Designing a minibinder against a CN hydrolase domain

A phenylalanine on one of the target's strands is the landmark of this site: the starting binder meets it with both a strand and a helix. The target is a CN hydrolase domain-containing protein from Candidatus Marsarchaeota group 2, and the binder has 65 residues.

Target sequence: MASIRGSMFRVAVTQMNAYSFDKHRNLRLVGRLLKASSKRSAQLVVFPELCVTGYSVLRDAVRVAESVPGPSTRFVSSLASELGLNVVIGMVEEYNGGVYDSAVLIDSSGDVTGFHST

Starting binder: MLRVVRLTDEDDNIVFIDLENVDLRFGEPTPLTARDEDGREVRVIIVVDDPGLLRRIRALIRAAR

A model of the two together, with the target as the first chain:
């Protein structure tokens, strides 16, 4: 019998009001939303652009930029691995002397990849 | 870049999408029906405009099967 139904893949899409320059508060909110998503059987959790660092002008962005991997992605990676979740977060990434508005994929094993093709 | 456009005005919240036989294509807005925590339908649009990220997301979906 040909399958009419493929495997379900549940994505949680989050909305959060990120605080500019308060990564600690933003990461606490990310953690709470990850746990809530896990309780609802999400397999991938997607966060808004710049959710870790908040919105900022370019000059201020240098103050909050991190390499990937870095402190913020390590925090999220540890929690994602514990919860068995794949995660996409947004942040300002420092890479090769530049700063970028990056999407960061953290898979359920804790592997971390930044994407900044735009 | 992965962008999700939601058609709701609530602050901090979560909506859930169950992907079945959905083919996410590079740069193409993909309208989908999600459900909020109260079970209400919410329309969302997903756009993946980074080909590396798209490959990784497609791989995650395939591995779940």
């Amino acid at each position: 019998m040909a399958s009419i139904r493929g495997s379900m893949f549940r994505v949680a899409v989050t909305q959060m009001n990120a605080y500019s320059f308060d990564k600690h508060r933003n990461l606490r909110l990310v953690g709470r939303l990850l746990k809530a998503s896990s309780k609802r059987s999400a397999q991938l959790v997607v966060f808004p652009e710049l959710c870790v660092t908040g919105y900022s002008v370019l000059r201020d962005a240098v103050r909050v930029a991190e390499s990937v991997p870095g402190p913020s992605t390590r925090f999220v990676s540890s929690l994602a691995s514990e919860l068995g979740l794949n995660v996409v977060i947004g942040m300002v990434e420092e890479y090769n002397g530049g700063v970028y508005d990056s999407a960061v994929l953290i898979d359920s094993s804790g592997d971390v990849t930044g994407f900044h093709s735009t | 870049m992965l962008r999700v456009v939601r058609l709701t005005d609530e602050d901090d919240n979560i909506v859930f999408i169950d992907l079945e036989n959905v083919d996410l294509r590079f740069g193409e807005p993909t309208p989908l029906t999600a459900r909020d925590e109260d079970g209400r339908e919410v329309r969302v649009i997903i756009v993946v405009d980074d080909p590396g990220l798209l490959r990784r997301i497609r791989a995650l979906i395939r591995a779940a099967r």

That phenylalanine is target F9. The binder's second strand pairs with the backbone of target F9, V11 and V13, while its helix lies against target F9, L105 and F115. All structures and binding changes here come from computer prediction, with nothing measured in the lab. Each variant edits the template, meaning the best binder so far.

1. L2I and R6F alter the binder's first strand, where L2 rests on target V46 and R6 on target Q15. The pair is predicted to bind better and becomes the template. I2 adds target V88, F6 adds target V13, and binder I57 now reaches target L44. Broader nonpolar contact probably helps, though neither edit is tested alone.

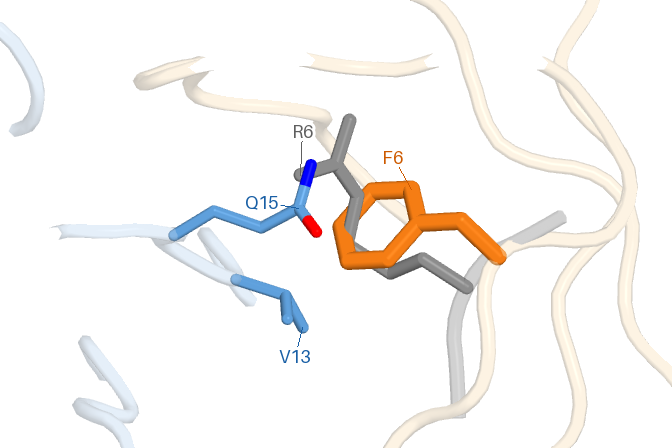
R6F beside target V13 and Q15, with the old side chain gray, the new one orange and target residues blue. Dashes in these pictures mark polar contacts in a single prediction; only those that persist from model to model count as bonds in the text.

2. E20H changes a loop residue that has no steady target contact in this template. Computed binding stays about the same, and the template is unchanged. H20 touches target S7 and M8 and hydrogen-bonds to the S7 backbone, so new contacts need not bring a gain.

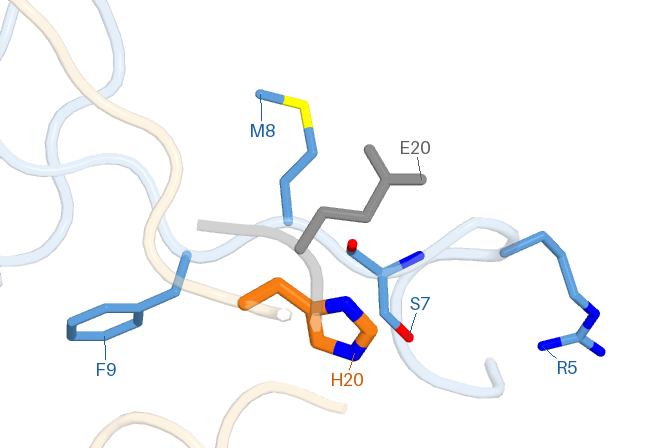
E20H with target R5, S7, M8 and F9.

3. F6D and I17M replace the ring lying on target V13 and Q15 and a strand residue paired with target V11. The calculation disfavors the variant. M17 keeps the pairing and touches target V13, but D6 has no lasting contact, and binder L19 stops packing against target F9. The lost nonpolar contact is a plausible cause.

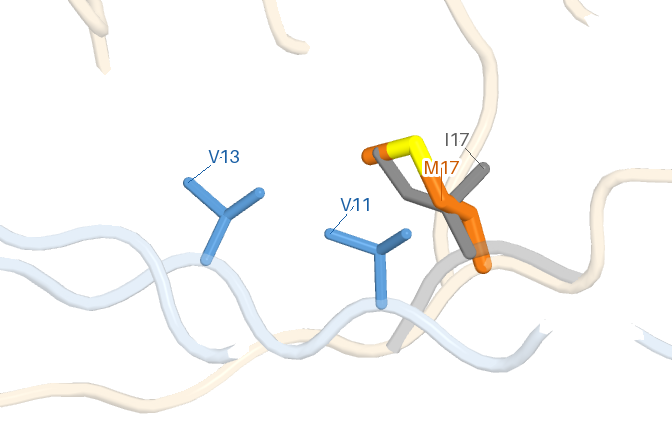
I17M with target V11 and V13.

4. I2V and F16I shrink two side chains: I2 touches target V46 and V88, and F16 spans target R10, A12, S37 and R40. Computed binding goes down. V2 no longer reaches target V88, and I16 loses target S37, suggesting that one or both positions need their bulk.

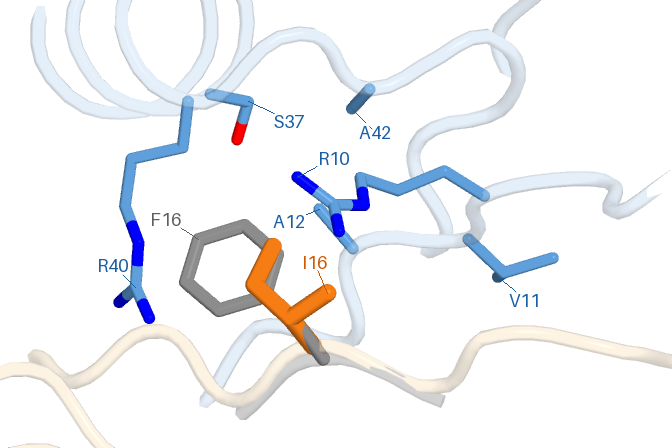
F16I among target R10, A12, S37 and R40.

5. M1L edits the terminal residue, which rests on target E49, and V15I enlarges a residue backbone-paired with target V13. The variant is predicted to bind far worse. Both contacts persist and I15 packs against target V13, but binder F6 loses that valine and binder D50 loses target F115. Crowding near the valine is possible, although M1L may also contribute.

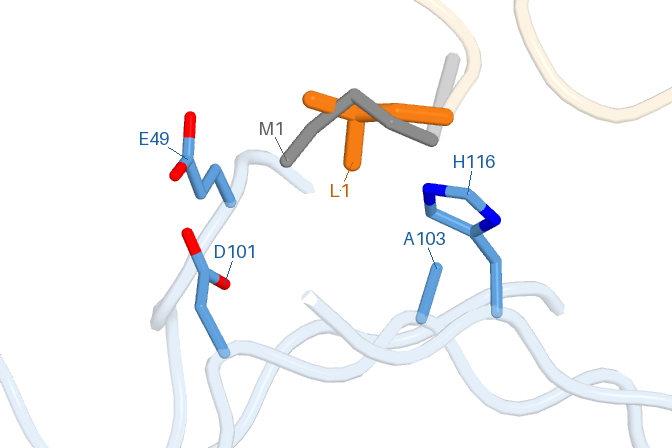
M1L with target E49, D101, A103 and H116.

6. E10L and A64L put leucines at a loop position that grazes target Q15 and a helix position against target F9. This is computed to be strongly unfavorable. L10 makes a backbone hydrogen bond to target Q15, and L64 still touches target F9. These contacts do not explain the drop.

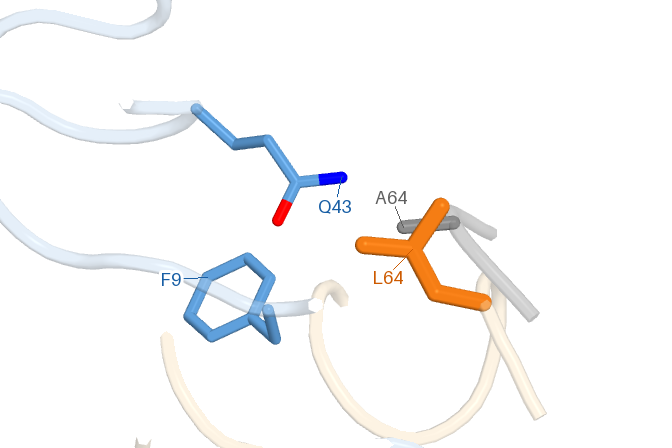
A64L with target F9 and Q43.

7. L60N and I61L change neighboring helix residues that both touch target F9, with L60 also meeting target N86. Computed binding falls sharply. N60 loses target N86, L61 only brushes target F9, and binder D50 and L53 both leave target F115. A polar amide and a differently branched side chain may together unseat the helix.

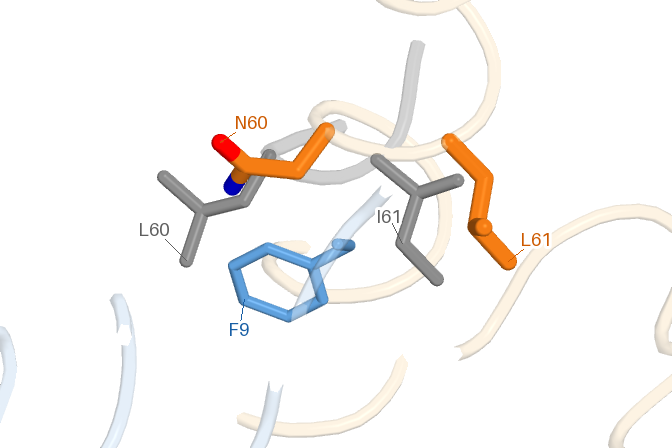
L60N and I61L near target F9, with the old binder laid onto the new pose.

8. D12S and D36H remove two aspartates: D12 hydrogen-bonds to the backbone of target N17, and D36 lightly touches target R40. The result is predicted to bind worse. S12 trades the hydrogen bond for contact with target M16, and H36 finds no steady partner. Losing that bond, or negative charge near the arginine, could be responsible.

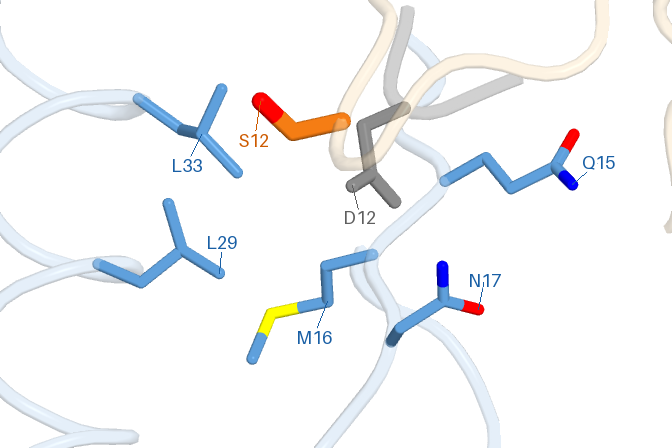
D12S with target Q15, M16, N17, L29 and L33.

9. L19V shortens a strand residue that pairs with the backbone of target F9 and packs against target F9 and V11. This single edit is computed to be unfavorable. V19 preserves the pairing but loses both packing contacts. Valine suits strands well, yet here it seems too short to reach the nonpolar surface.

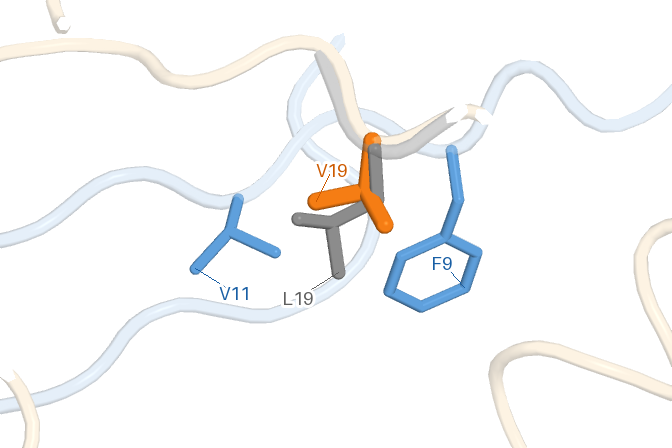
L19V with target F9 and V11.

10. E10P and N13D edit the loop beside target Q15, which E10 skims and N13 binds backbone to backbone. The calculation favors the pair, and it becomes the template. P10 packs against target Q15, D13 keeps the pairing, and binder D12 adds a backbone hydrogen bond there. Farther off, binder E37 forms a salt bridge with target R40. Proline may steady the loop, but the two edits cannot be separated.

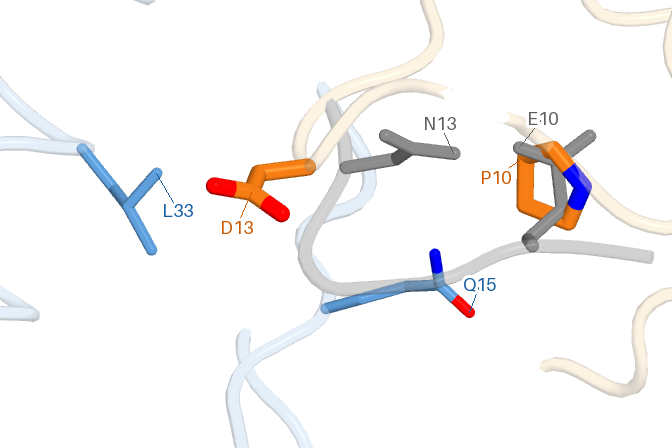
N13D and E10P with target Q15 and L33.

11. D36E lengthens the aspartate that just reaches target R40, and L53Y replaces a helix leucine on target F115. Computed binding goes down. E36 has no stable contact, while Y53 spreads over target A103, L105, G114 and F115 and hydrogen-bonds to the backbone of target A103 and V104. Binder I2 loses target V46, so the larger ring may gain its contacts at a cost elsewhere.

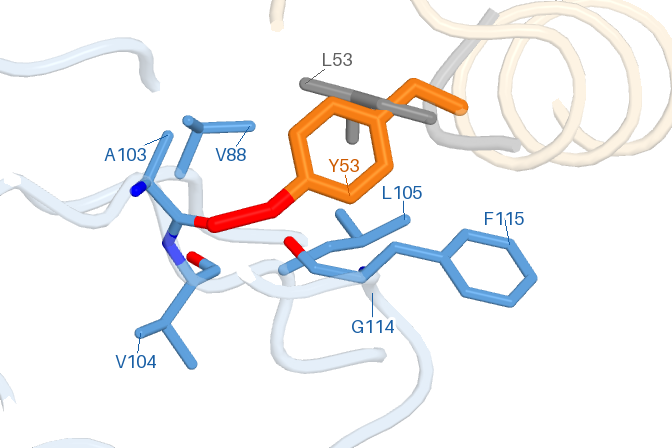
L53Y with target V88, A103, V104, L105, G114 and F115.

12. I14L and L19V edit the second strand, where I14 touches target A12, L33 and A36, and L19 covers target F9 and V11. The variant is disfavored by the calculation. L14 exchanges target A12 for T14, and V19 misses target V11. Since L19V is already computed to be unfavorable alone, little can be concluded about I14L.

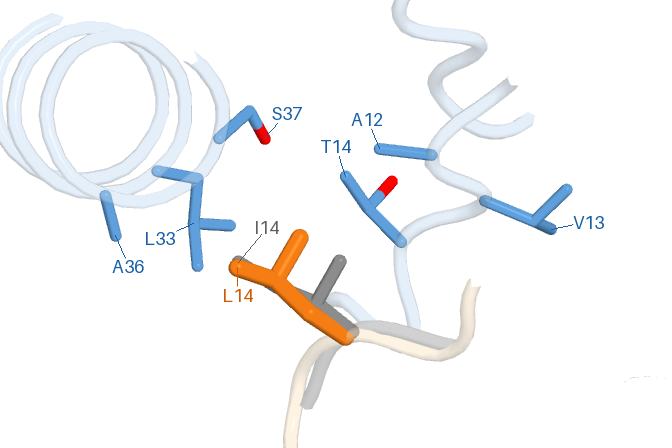
I14L with target A12, T14, L33 and A36.

13. I14F and F16S move the aromatic ring along that strand. In the template, I14 meets target A12, L33 and A36, and F16 meets target R10, A12 and R40. The swap is predicted to bind worse. F14 reaches target S37 and R40 but leaves target L33, while S16 retains only target R10. The relocated ring apparently cannot replace the original arrangement.

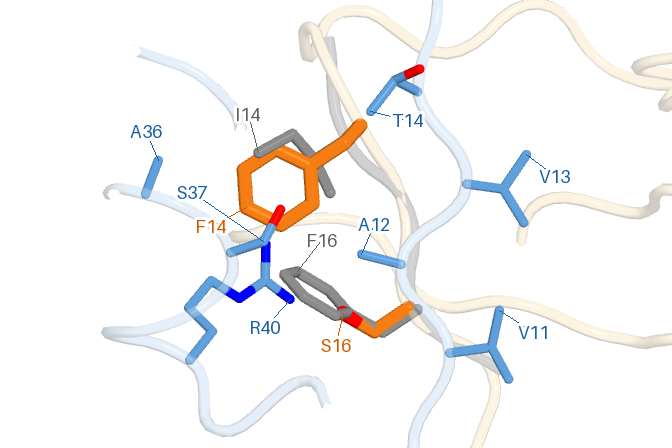
I14F and F16S with target A12, T14, A36, S37 and R40.

14. I17Q and L19Q make the residues paired with target V11 and F9 polar; L19 also packs against both. Computed binding drops steeply. The backbone hydrogen bonds survive, but Q19 loses the packing. As in variant 9, strand pairing seems insufficient without nonpolar cover, and burying amides would add a further cost.

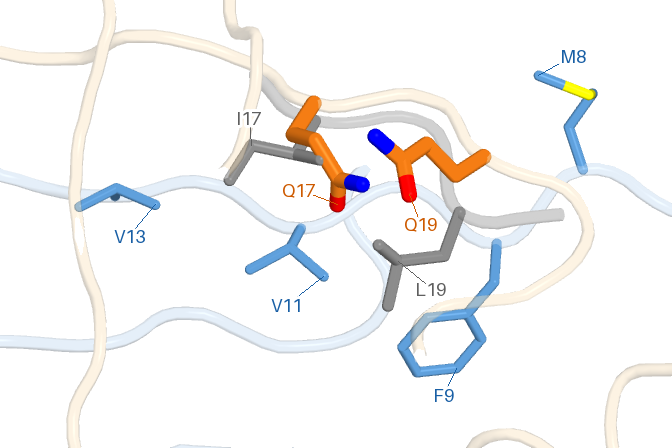
L19Q and I17Q with target M8, F9, V11 and V13.

15. F6D and E20Q replace the ring on target V13 and Q15 and a glutamate that now touches target M8. This variant is predicted to bind far worse. Q20 keeps its contact, but D6 hardly touches target Q15, and binder I2, P10 and I14 lose target V88, Q15 and A36, respectively. F6D also appears in variant 3, making it the likelier cause, though it is never tested alone.

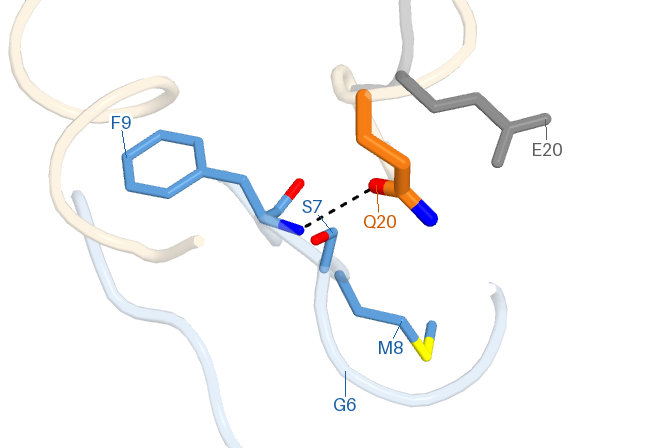
E20Q with target G6, S7, M8 and F9.

16. V15A trims the residue backbone-paired with target V13. The edit is computed to be favorable and becomes the template. A15 keeps the pairing, binder F6 extends to target T14, and binder D9 and D13 gain contacts with target Q15, although the salt bridge between binder E37 and target R40 disappears. A smaller side chain may let its neighbors settle closer, consistent with the possible crowding in variant 5.

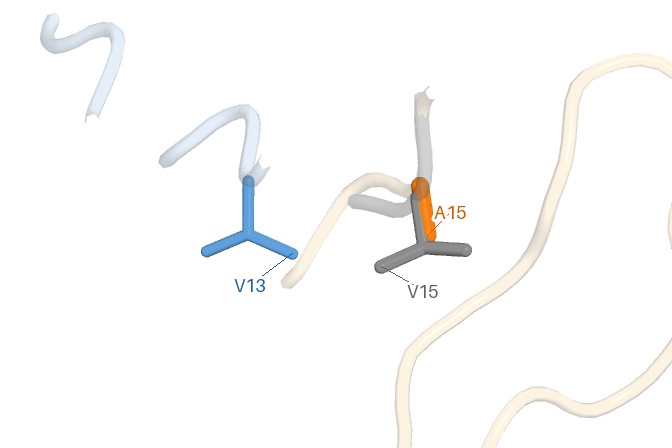
V15A with target V13.

Variant 16 is the best design overall, carrying L2I, R6F, E10P, N13D and V15A. It is predicted to bind far better than the starting binder, and its interface is modelled with confidence.

Final binder: MIRVVFLTDPDDDIAFIDLENVDLRFGEPTPLTARDEDGREVRVIIVVDDPGLLRRIRALIRAAR

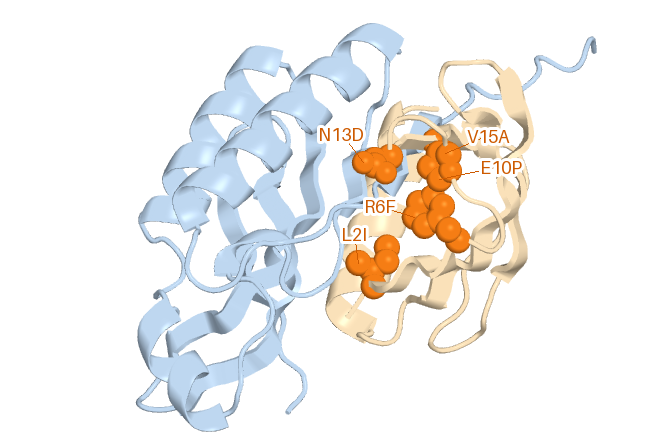
The final complex, with the target pale blue, the binder pale orange and side chains that differ from the start as orange spheres.

The predictions favor a binder that pairs its backbone with target F9, V11, V13 and Q15 and covers the nearby nonpolar surface with well-sized side chains. The clearest evidence comes from single edits: binder position 19 prefers leucine, which reaches target F9 and V11, to valine, while position 15 prefers alanine to valine.

Paired edits give more tentative support to binder I2 on target V46 and V88, F6 on target V13 and Q15, and F16 between target R10 and R40. They also favor P10 with D13 beside target Q15, and a helix that keeps L53 on target F115 and L60, I61 and A64 around target F9.

The predictions argue against polar or charged replacements at binder positions 6, 16, 17, 19 and 60, and suggest caution with extra bulk at 15, 53 and 64. Added contacts at positions 20 and 53 come with no computed gain, so a longer reach is not in itself a reason to keep an edit.